# Reshaping a minibinder against PhoU

The target is PhoU, an accessory protein of bacterial phosphate transport, and the binder is a 63-residue minibinder. Every structure and binding outcome here is computed, with no experiment behind it.

Target sequence: MRNRFDRQLLRLNQEMIDMGSLCEEMITAAAKIVATRDKELMDDIVTMEEEINQKERDIERICMKLLMQQQPVASDLRVISAAMKMVSDMERIGDQACDITGIVKKDAEVLTIRGNTHLDKMAKATISMVSKSIQSFIKQNLVIAHEVIEQDDIVDELFNRVKKETISLIHEDPGKGEECVAIVMIAKYFERIGDHASNIAEWVEFAITGEYKGGSL

Starting binder: SNEKARELIEFLRELAKKLRRKIRERSGGGDDDDDFSVAQYRFLLRRTEKFKRFEERKLRRNQ

Modelled complex:
Amino acid sequence: MRNRFDRQLLRLNQEMIDMGSLCEEMITAAAKIVATRDKELMDDIVTMEEEINQKERDIERICMKLLMQQQPVASDLRVISAAMKMVSDMERIGDQACDITGIVKKDAEVLTIRGNTHLDKMAKATISMVSKSIQSFIKQNLVIAHEVIEQDDIVDELFNRVKKETISLIHEDPGKGEECVAIVMIAKYFERIGDHASNIAEWVEFAITGEYKGGSL
Amino acid sequence: SNEKARELIEFLRELAKKLRRKIRERSGGGDDDDDFSVAQYRFLLRRTEKFKRFEERKLRRNQ
Repeated sequence: MRNRFDRQLLRLNQEMIDMGSLCEEMITAAAKIVATRDKELMDDIVTMEEEINQKERDIERICMKLLMQQQPVASDLRVISAAMKMVSDMERIGDQACDITGIVKKDAEVLTIRGNTHLDKMAKATISMVSKSIQSFIKQNLVIAHEVIEQDDIVDELFNRVKKETISLIHEDPGKGEECVAIVMIAKYFERIGDHASNIAEWVEFAITGEYKGGSL
Repeated sequence: SNEKARELIEFLRELAKKLRRKIRERSGGGDDDDDFSVAQYRFLLRRTEKFKRFEERKLRRNQ
């Protein structure tokens, strides 16, 4: 019983690592699609979305099997709970990477706006937050989790700068309106991905400490 | 397969019963100082029921 439970916990951890790696691949692909309009990458993201949805289901199955064991201790229950919450956030990250791709497909000419360096910085900061949020779970490291939560402020500030840049561009060239709207929508999806990475870090804090600061369960 | 889906649905039904029992024990004067609260058990029950309903819908579509 205990050895089987411990093996399922190890399998849960490995599946969480694998799903996290897929999330990182999807965001990285979305950022590259924004920069390059790589059509092969656009097809790859669709396949990855199917994979991440299946991973979510597989992880939930493992969690349910662990919950059925006779006497998991409270710390195990917290890890299982956190994992179930985290896979929801990871699936949302995948969905939003696909939504970014959809904007690029629809407005193929939109990404010729020169000098949008804040969008590039925003994408990089968001990828870093997701990577760190997953690392915080793998290592059960509260310091890394708190760093991710604090990093969300950087992403929020970069979003505000993207908004200011696009407003100035519309003023200079009103014909750029649709392009600027697409840029702001892409930036909003990166900001939401950052929010989900912050949520993941808060679930790691819950798993370690028993406290959840993001509100009621 | 449909047989595996039915087995999973039964498993999830039994898990839901276990979780409801845990909730009753804590609501009826159980240990509120435990590291794992009634609200946390309710979250697990909601996710178990959601997953069960998903598998039930999938089974109906395959028939």

The binder lays two helices across a mostly helical surface. From helix 1, F11, L12 and L15 gather around target M64, L67 and M68, while K18 hydrogen-bonds to the target backbone. Helix 2 places F36 against target L77 and R78, Q40 against target F206 and L217, and F43 over target M84 and K85. Further along, binder R47 pairs with target E60, and binder F51 rests on target R57, R61 and M64.

Each candidate makes swaps in the binder and is compared with the reference, the best design so far.

## 1. L44A and F51Y

The model suggests that L44A with F51Y lowers affinity, so the start remains the reference. Binder L44 sits against target L67 and S81, which alanine would struggle to reach, and tyrosine adds a hydroxyl to a ring already surrounded by target side chains. Either could hurt, but the candidate cannot be placed reliably.

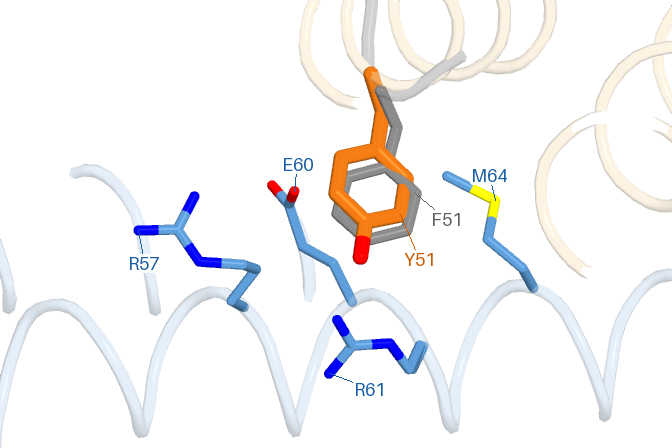
F51Y overlaid on the earlier pose, with the old side chain gray, the new one orange, and target R57, E60, R61 and M64 blue. The close-ups each come from a single predicted structure, whose polar contacts are dashed; the text goes by what most predictions agree on, which may be fewer bonds.

## 2. L15Y and F36L

If tested, L15Y with F36L is expected to come out behind the reference. No dependable pose emerges. Tyrosine may be too bulky for leucine's place among target M64, L67 and M68, while shrinking binder F36 may loosen its fit against target L77 and R78.

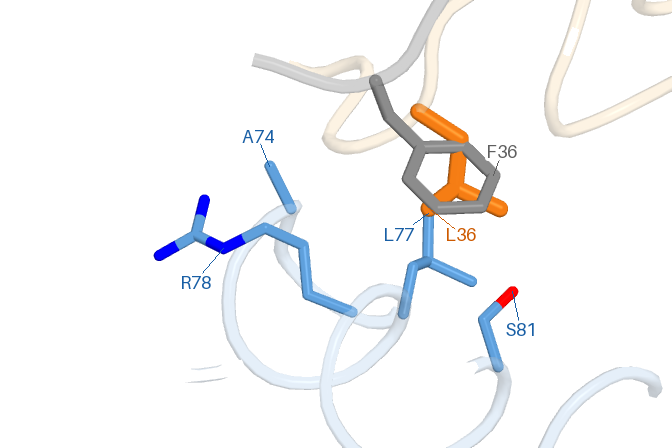
F36L overlaid on the earlier pose, near target A74, L77, R78 and S81.

## 3. L15H and D35W

For L15H with D35W, the predicted result is a loss of binding. Histidine brings polarity to a greasy patch, and tryptophan cannot keep the salt bridge from binder D35 to target R78. Both are plausible costs, although the new contacts are uncertain.

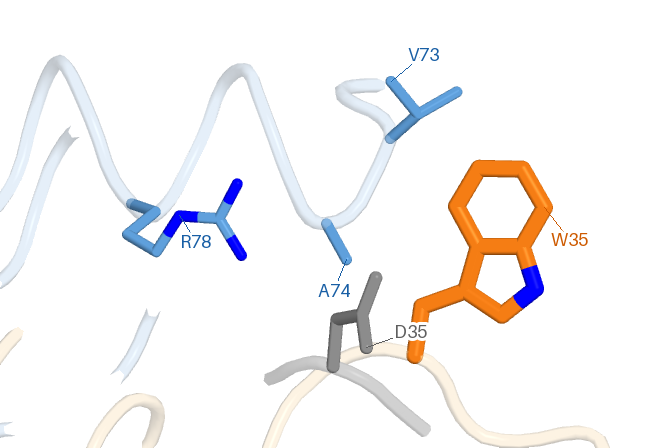
D35W beside target V73, A74 and R78.

## 4. A16I and Q40L

Relative to the reference, A16I with Q40L is predicted to bind better, and both swaps carry forward. Binder position 16 has no steady contact before or after. L40 keeps glutamine's neighbors, target F206 and L217, and adds target L77. The pose shifts, bringing binder Y41 and L44 onto that same leucine and binder F36 onto target F206. A more continuous hydrophobic patch is the likely benefit.

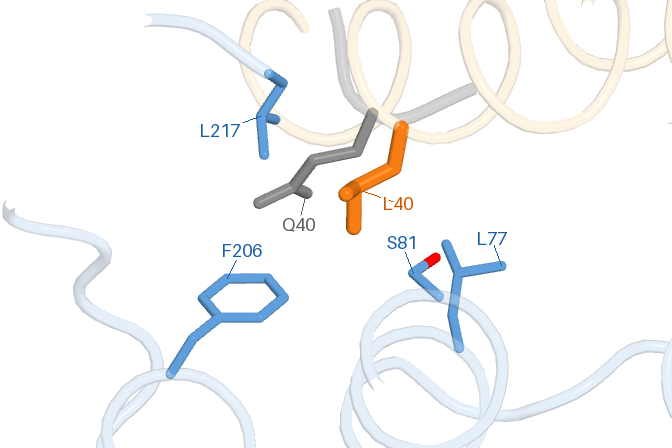
Q40L among target L77, S81, F206 and L217.

## 5. L15Y and E55M

The model puts affinity far lower with L15Y and E55M, and offers no trustworthy pose. Binder E55 only grazes target R61 in the reference, whereas binder L15 is well packed. Suspicion again falls on the tyrosine, though it has not been tried alone.

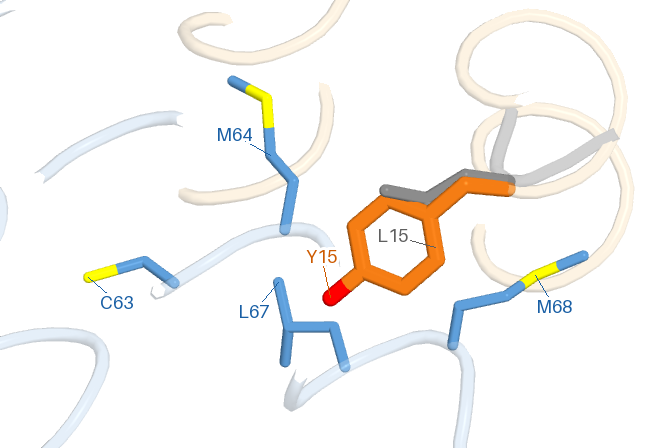
L15Y overlaid on the earlier pose, near target C63, M64, L67 and M68.

## 6. L8F and G28D

L8F with G28D is expected to come out ahead, and this candidate becomes the reference. Where leucine only brushes target R61, phenylalanine lies against it, plausibly because the larger ring has more reach. Binder position 28 makes no lasting contact either way, so the contacts cannot tell us what it contributes.

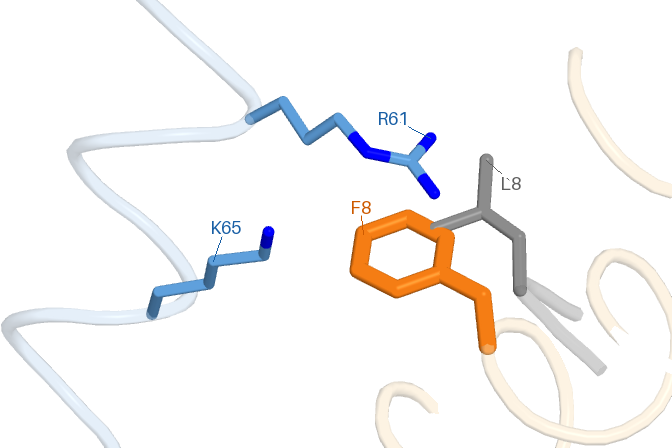
L8F beside target R61 and K65.

## 7. A39K and R47K

For A39K with R47K, computed binding is about level with the reference, and neither swap is kept. Binder position 39 stays at the fringe of target L217. K47 retains the salt bridge to target E60 and the packing against target M84, but drops the hydrogen bond to target S88. A long, positive side chain seems to do most of arginine's job.

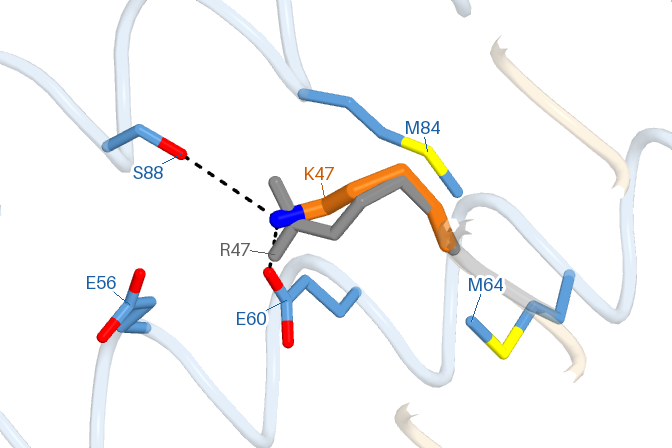
R47K with target E60, M84 and S88.

## 8. F8D and F43D

F8D with F43D is predicted to bind far worse than the reference, with its placement unresolved. One lost ring covered target R61, the other target M84 and K85. Aspartate might look suited to those positive neighbors, but it is short, costly to bury and offers little packing surface.

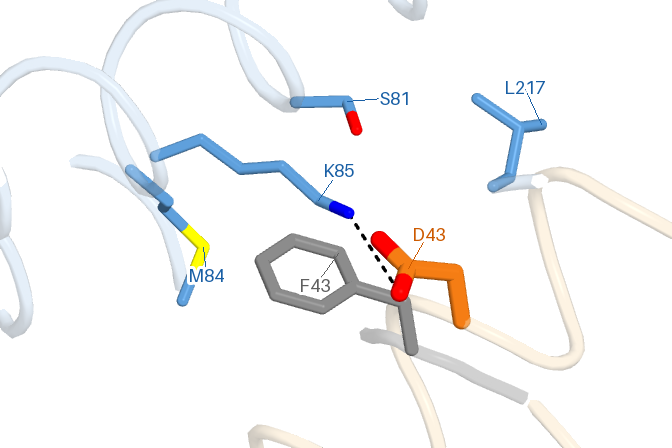
F43D near target S81, M84, K85 and L217.

## 9. R47H and F54Y

The model suggests that R47H with F54Y leaves affinity far lower. Binder Y54 still leans on target R57, and binder H47 on target M84. However, the salt bridge to target E60 becomes a hydrogen bond, and the link to target S88 disappears. Since lysine also loses that link, histidine's short reach and mostly neutral ring are likelier explanations.

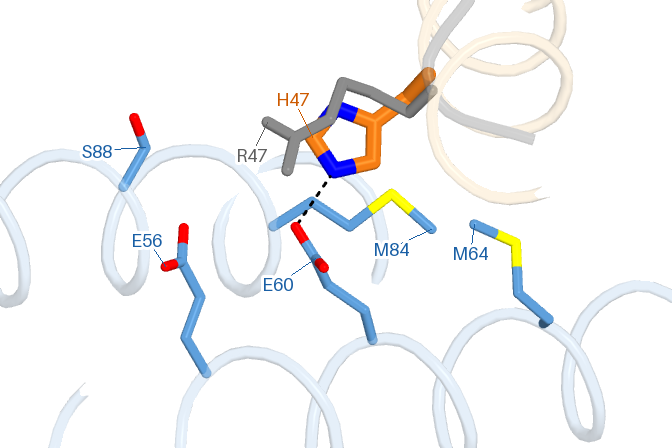
R47H with target E60, M84 and S88.

## 10. L15I and F43Y

If tested, L15I with F43Y is expected to fall far behind the reference. Isoleucine branches nearer the backbone and may fit poorly against target M64, L67 and M68, while tyrosine adds a hydroxyl near target M84 and K85. Without a reliable pose, the size of the drop from such modest swaps is unexplained.

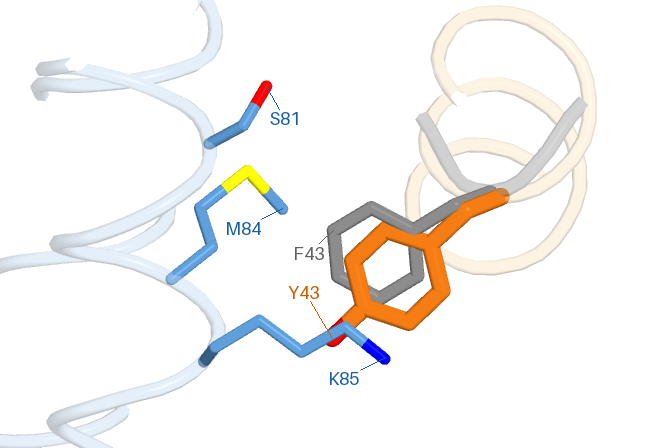
F43Y overlaid on the earlier pose, near target S81, M84 and K85.

## 11. R47Q and F51I

For R47Q with F51I, the computed result is a large loss of binding. Glutamine has no charge to offer target E60, and isoleucine lacks the broad ring that spans target R57, E60, R61 and M64. The pose is uncertain, but two neighboring anchors may be weakening together.

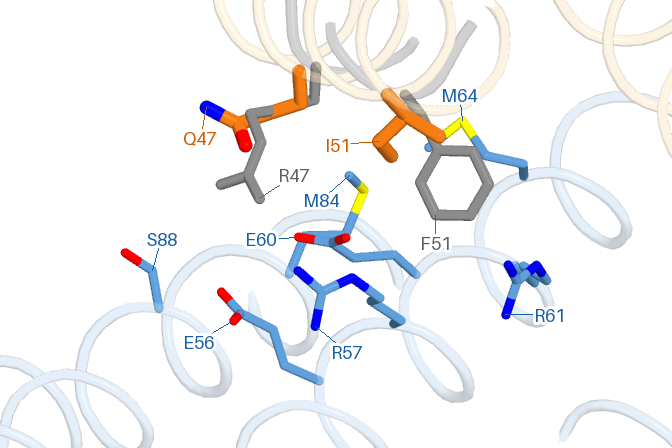
R47Q and F51I with target R57, E60, R61, M64, M84 and S88.

## 12. K18Y and K22H

Relative to the reference, K18Y with K22H is predicted to bind much worse. Binder K18 hydrogen-bonds to the backbone of target L67, and binder K22 to target Q71. Stiffer aromatic side chains may miss partners that flexible lysines can reach, although there is no settled pose to check.

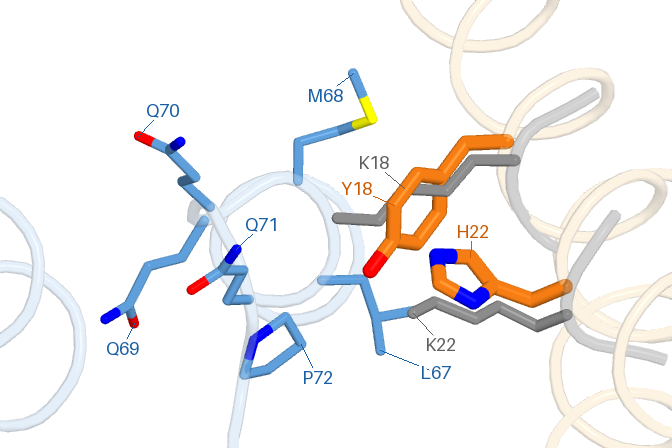
K18Y and K22H beside target L67 through P72.

## 13. R46G and F54L

The model gives R46G with F54L far lower affinity. Leucine loses the ring's contact with target R57, and binder K58 now lies near that arginine, where the charges could repel. Binder R46 only skims target L217, so any cost of glycine more likely comes from loosening helix 2.

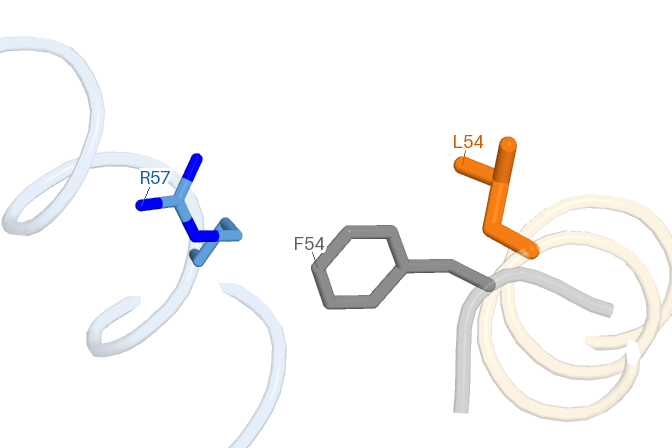
F54L beside target R57.

## 14. F8E and F36Q

F8E with F36Q is expected to come out far ahead, and both swaps enter the reference. Binder E8 still lies against target R61 and adds a salt bridge to it. Q36 gives up target L217 but holds target F206 and hydrogen-bonds to the backbone of target G210. Elsewhere, binder R47 gains a bond to the backbone of target M84, while binder L12 and L44 leave target M64 and S81, respectively. Both new residues seem to profit from combining packing with a polar interaction, and their shares cannot be separated.

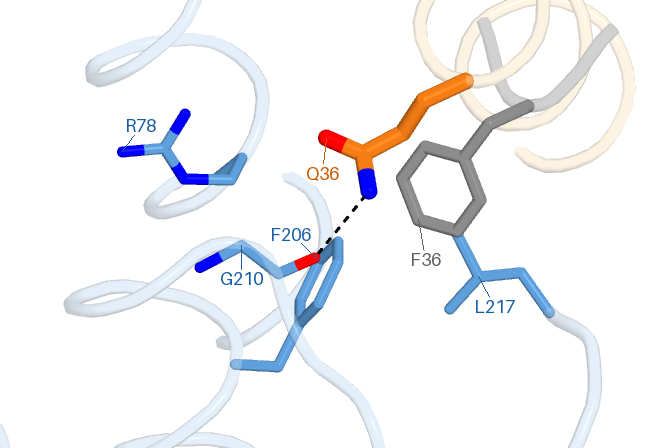
F36Q among target R78, F206, G210 and L217.

## 15. R26Y and F51W

For R26Y with F51W, the prediction is a loss of binding. Binder position 26 gives up a glancing contact with target Q71, and W51 loses target R57. Although binder A39 gains target L217, binder L44 leaves target L77 and binder R47 loses its hydrogen bonds to target M84 and S88. The larger ring may be unsettling its neighbors.

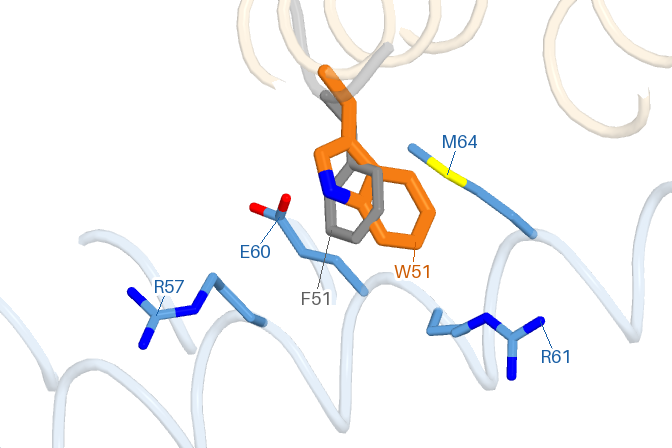
F51W with target R57, E60, R61 and M64.

## 16. L15Q and R47D

L15Q with R47D is predicted to bind far worse than the reference. Binder Q15 keeps only target M64, and D47, with its charge reversed, pairs with target K85 instead of E60. The pose shifts: helix 1 gains contacts at target M68 and P72, but binder E8 loses target R61 and binder F11 loses target M64. The new salt bridge apparently cannot repay the disruption.

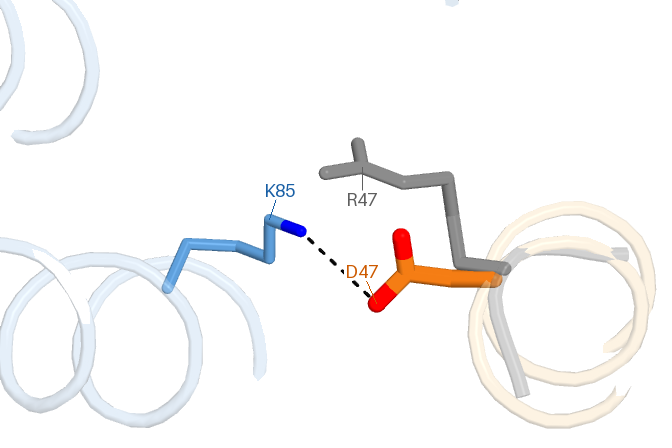
R47D beside target K85, with the old binder overlaid on the new pose.

## 17. E8F and F43Y

The model suggests that E8F with F43Y reduces affinity. Phenylalanine still touches target R61 but forfeits the salt bridge, consistent with glutamate being useful there. Y43 could also contribute, since it keeps target M84 and K85 but loses S81. Binder L44 and F51 also slip off target M84 and E60, respectively.

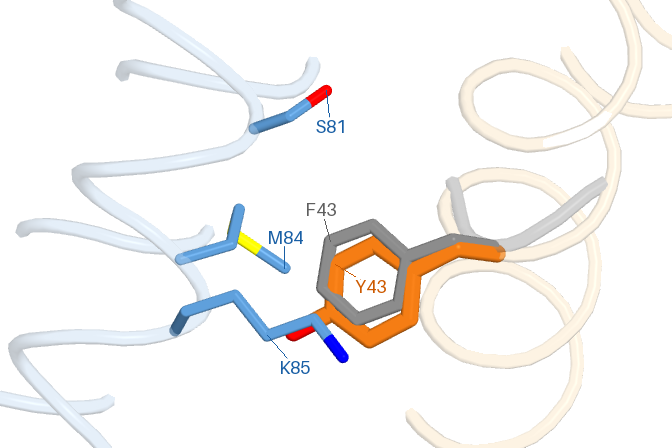
F43Y with target S81, M84 and K85.

## 18. L40T and L44Q

If tested, L40T with L44Q is expected to trail the reference by a wide margin. Binder T40 no longer reaches target L77, R78 or F206. Q44 keeps target L67 and hydrogen-bonds to target S81, but loses target L77 and M84, and binder R47 loses its backbone bond to the latter. The new polar contact seems a poor exchange for hydrophobic packing.

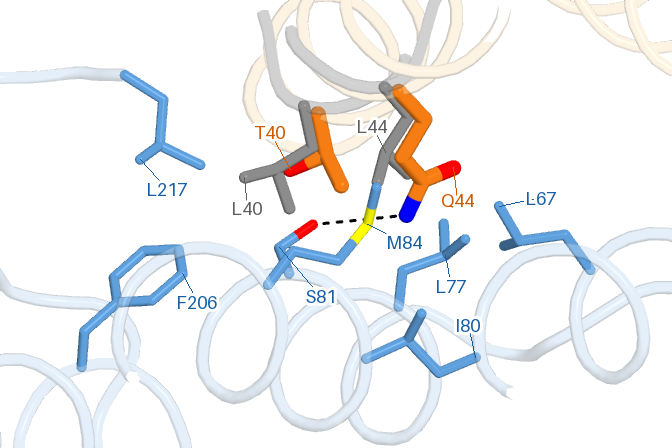
L40T and L44Q among target L67, L77, S81, M84, F206 and L217.

## The final design

Candidate 14 is the best overall, predicted to bind far better than the start. Its net swaps are L8E, A16I, G28D, F36Q and Q40L.

Final binder: SNEKAREEIEFLRELIKKLRRKIRERSDGGDDDDDQSVALYRFLLRRTEKFKRFEERKLRRNQ

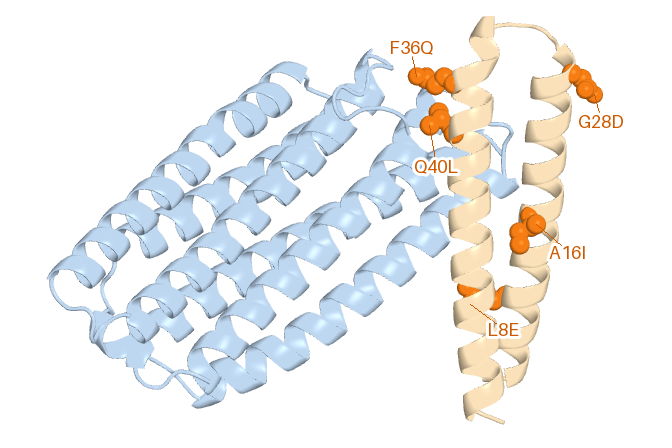
The final complex, with PhoU pale blue, the binder pale orange, and side chains that differ from the start as orange spheres.

## What PhoU wants from a binder

The predictions favor a closely fitted hydrophobic center, although paired swaps make each single-position preference an inference. Binder F11 and L15 cover target M64 and M68, binder L40 and L44 meet target L77, and binder F43 lies over target M84 and K85. Phenylalanine also appears best at binder positions 51 and 54, against target R57.

Around that center, they favor long polar side chains with specific partners: arginine or lysine at binder position 47 for target E60, glutamate at 8 for target R61, glutamine at 36 for the backbone of target G210, and lysines at 18 and 22 for the stretch from target L67 to Q71. Binder I16 and D28 make no steady contact and may simply be passengers.

The predictions argue against shrinking the central leucines or making them polar, removing the positive charge at binder position 47, and replacing binder L15, F43 or F51, even with close chemical relatives.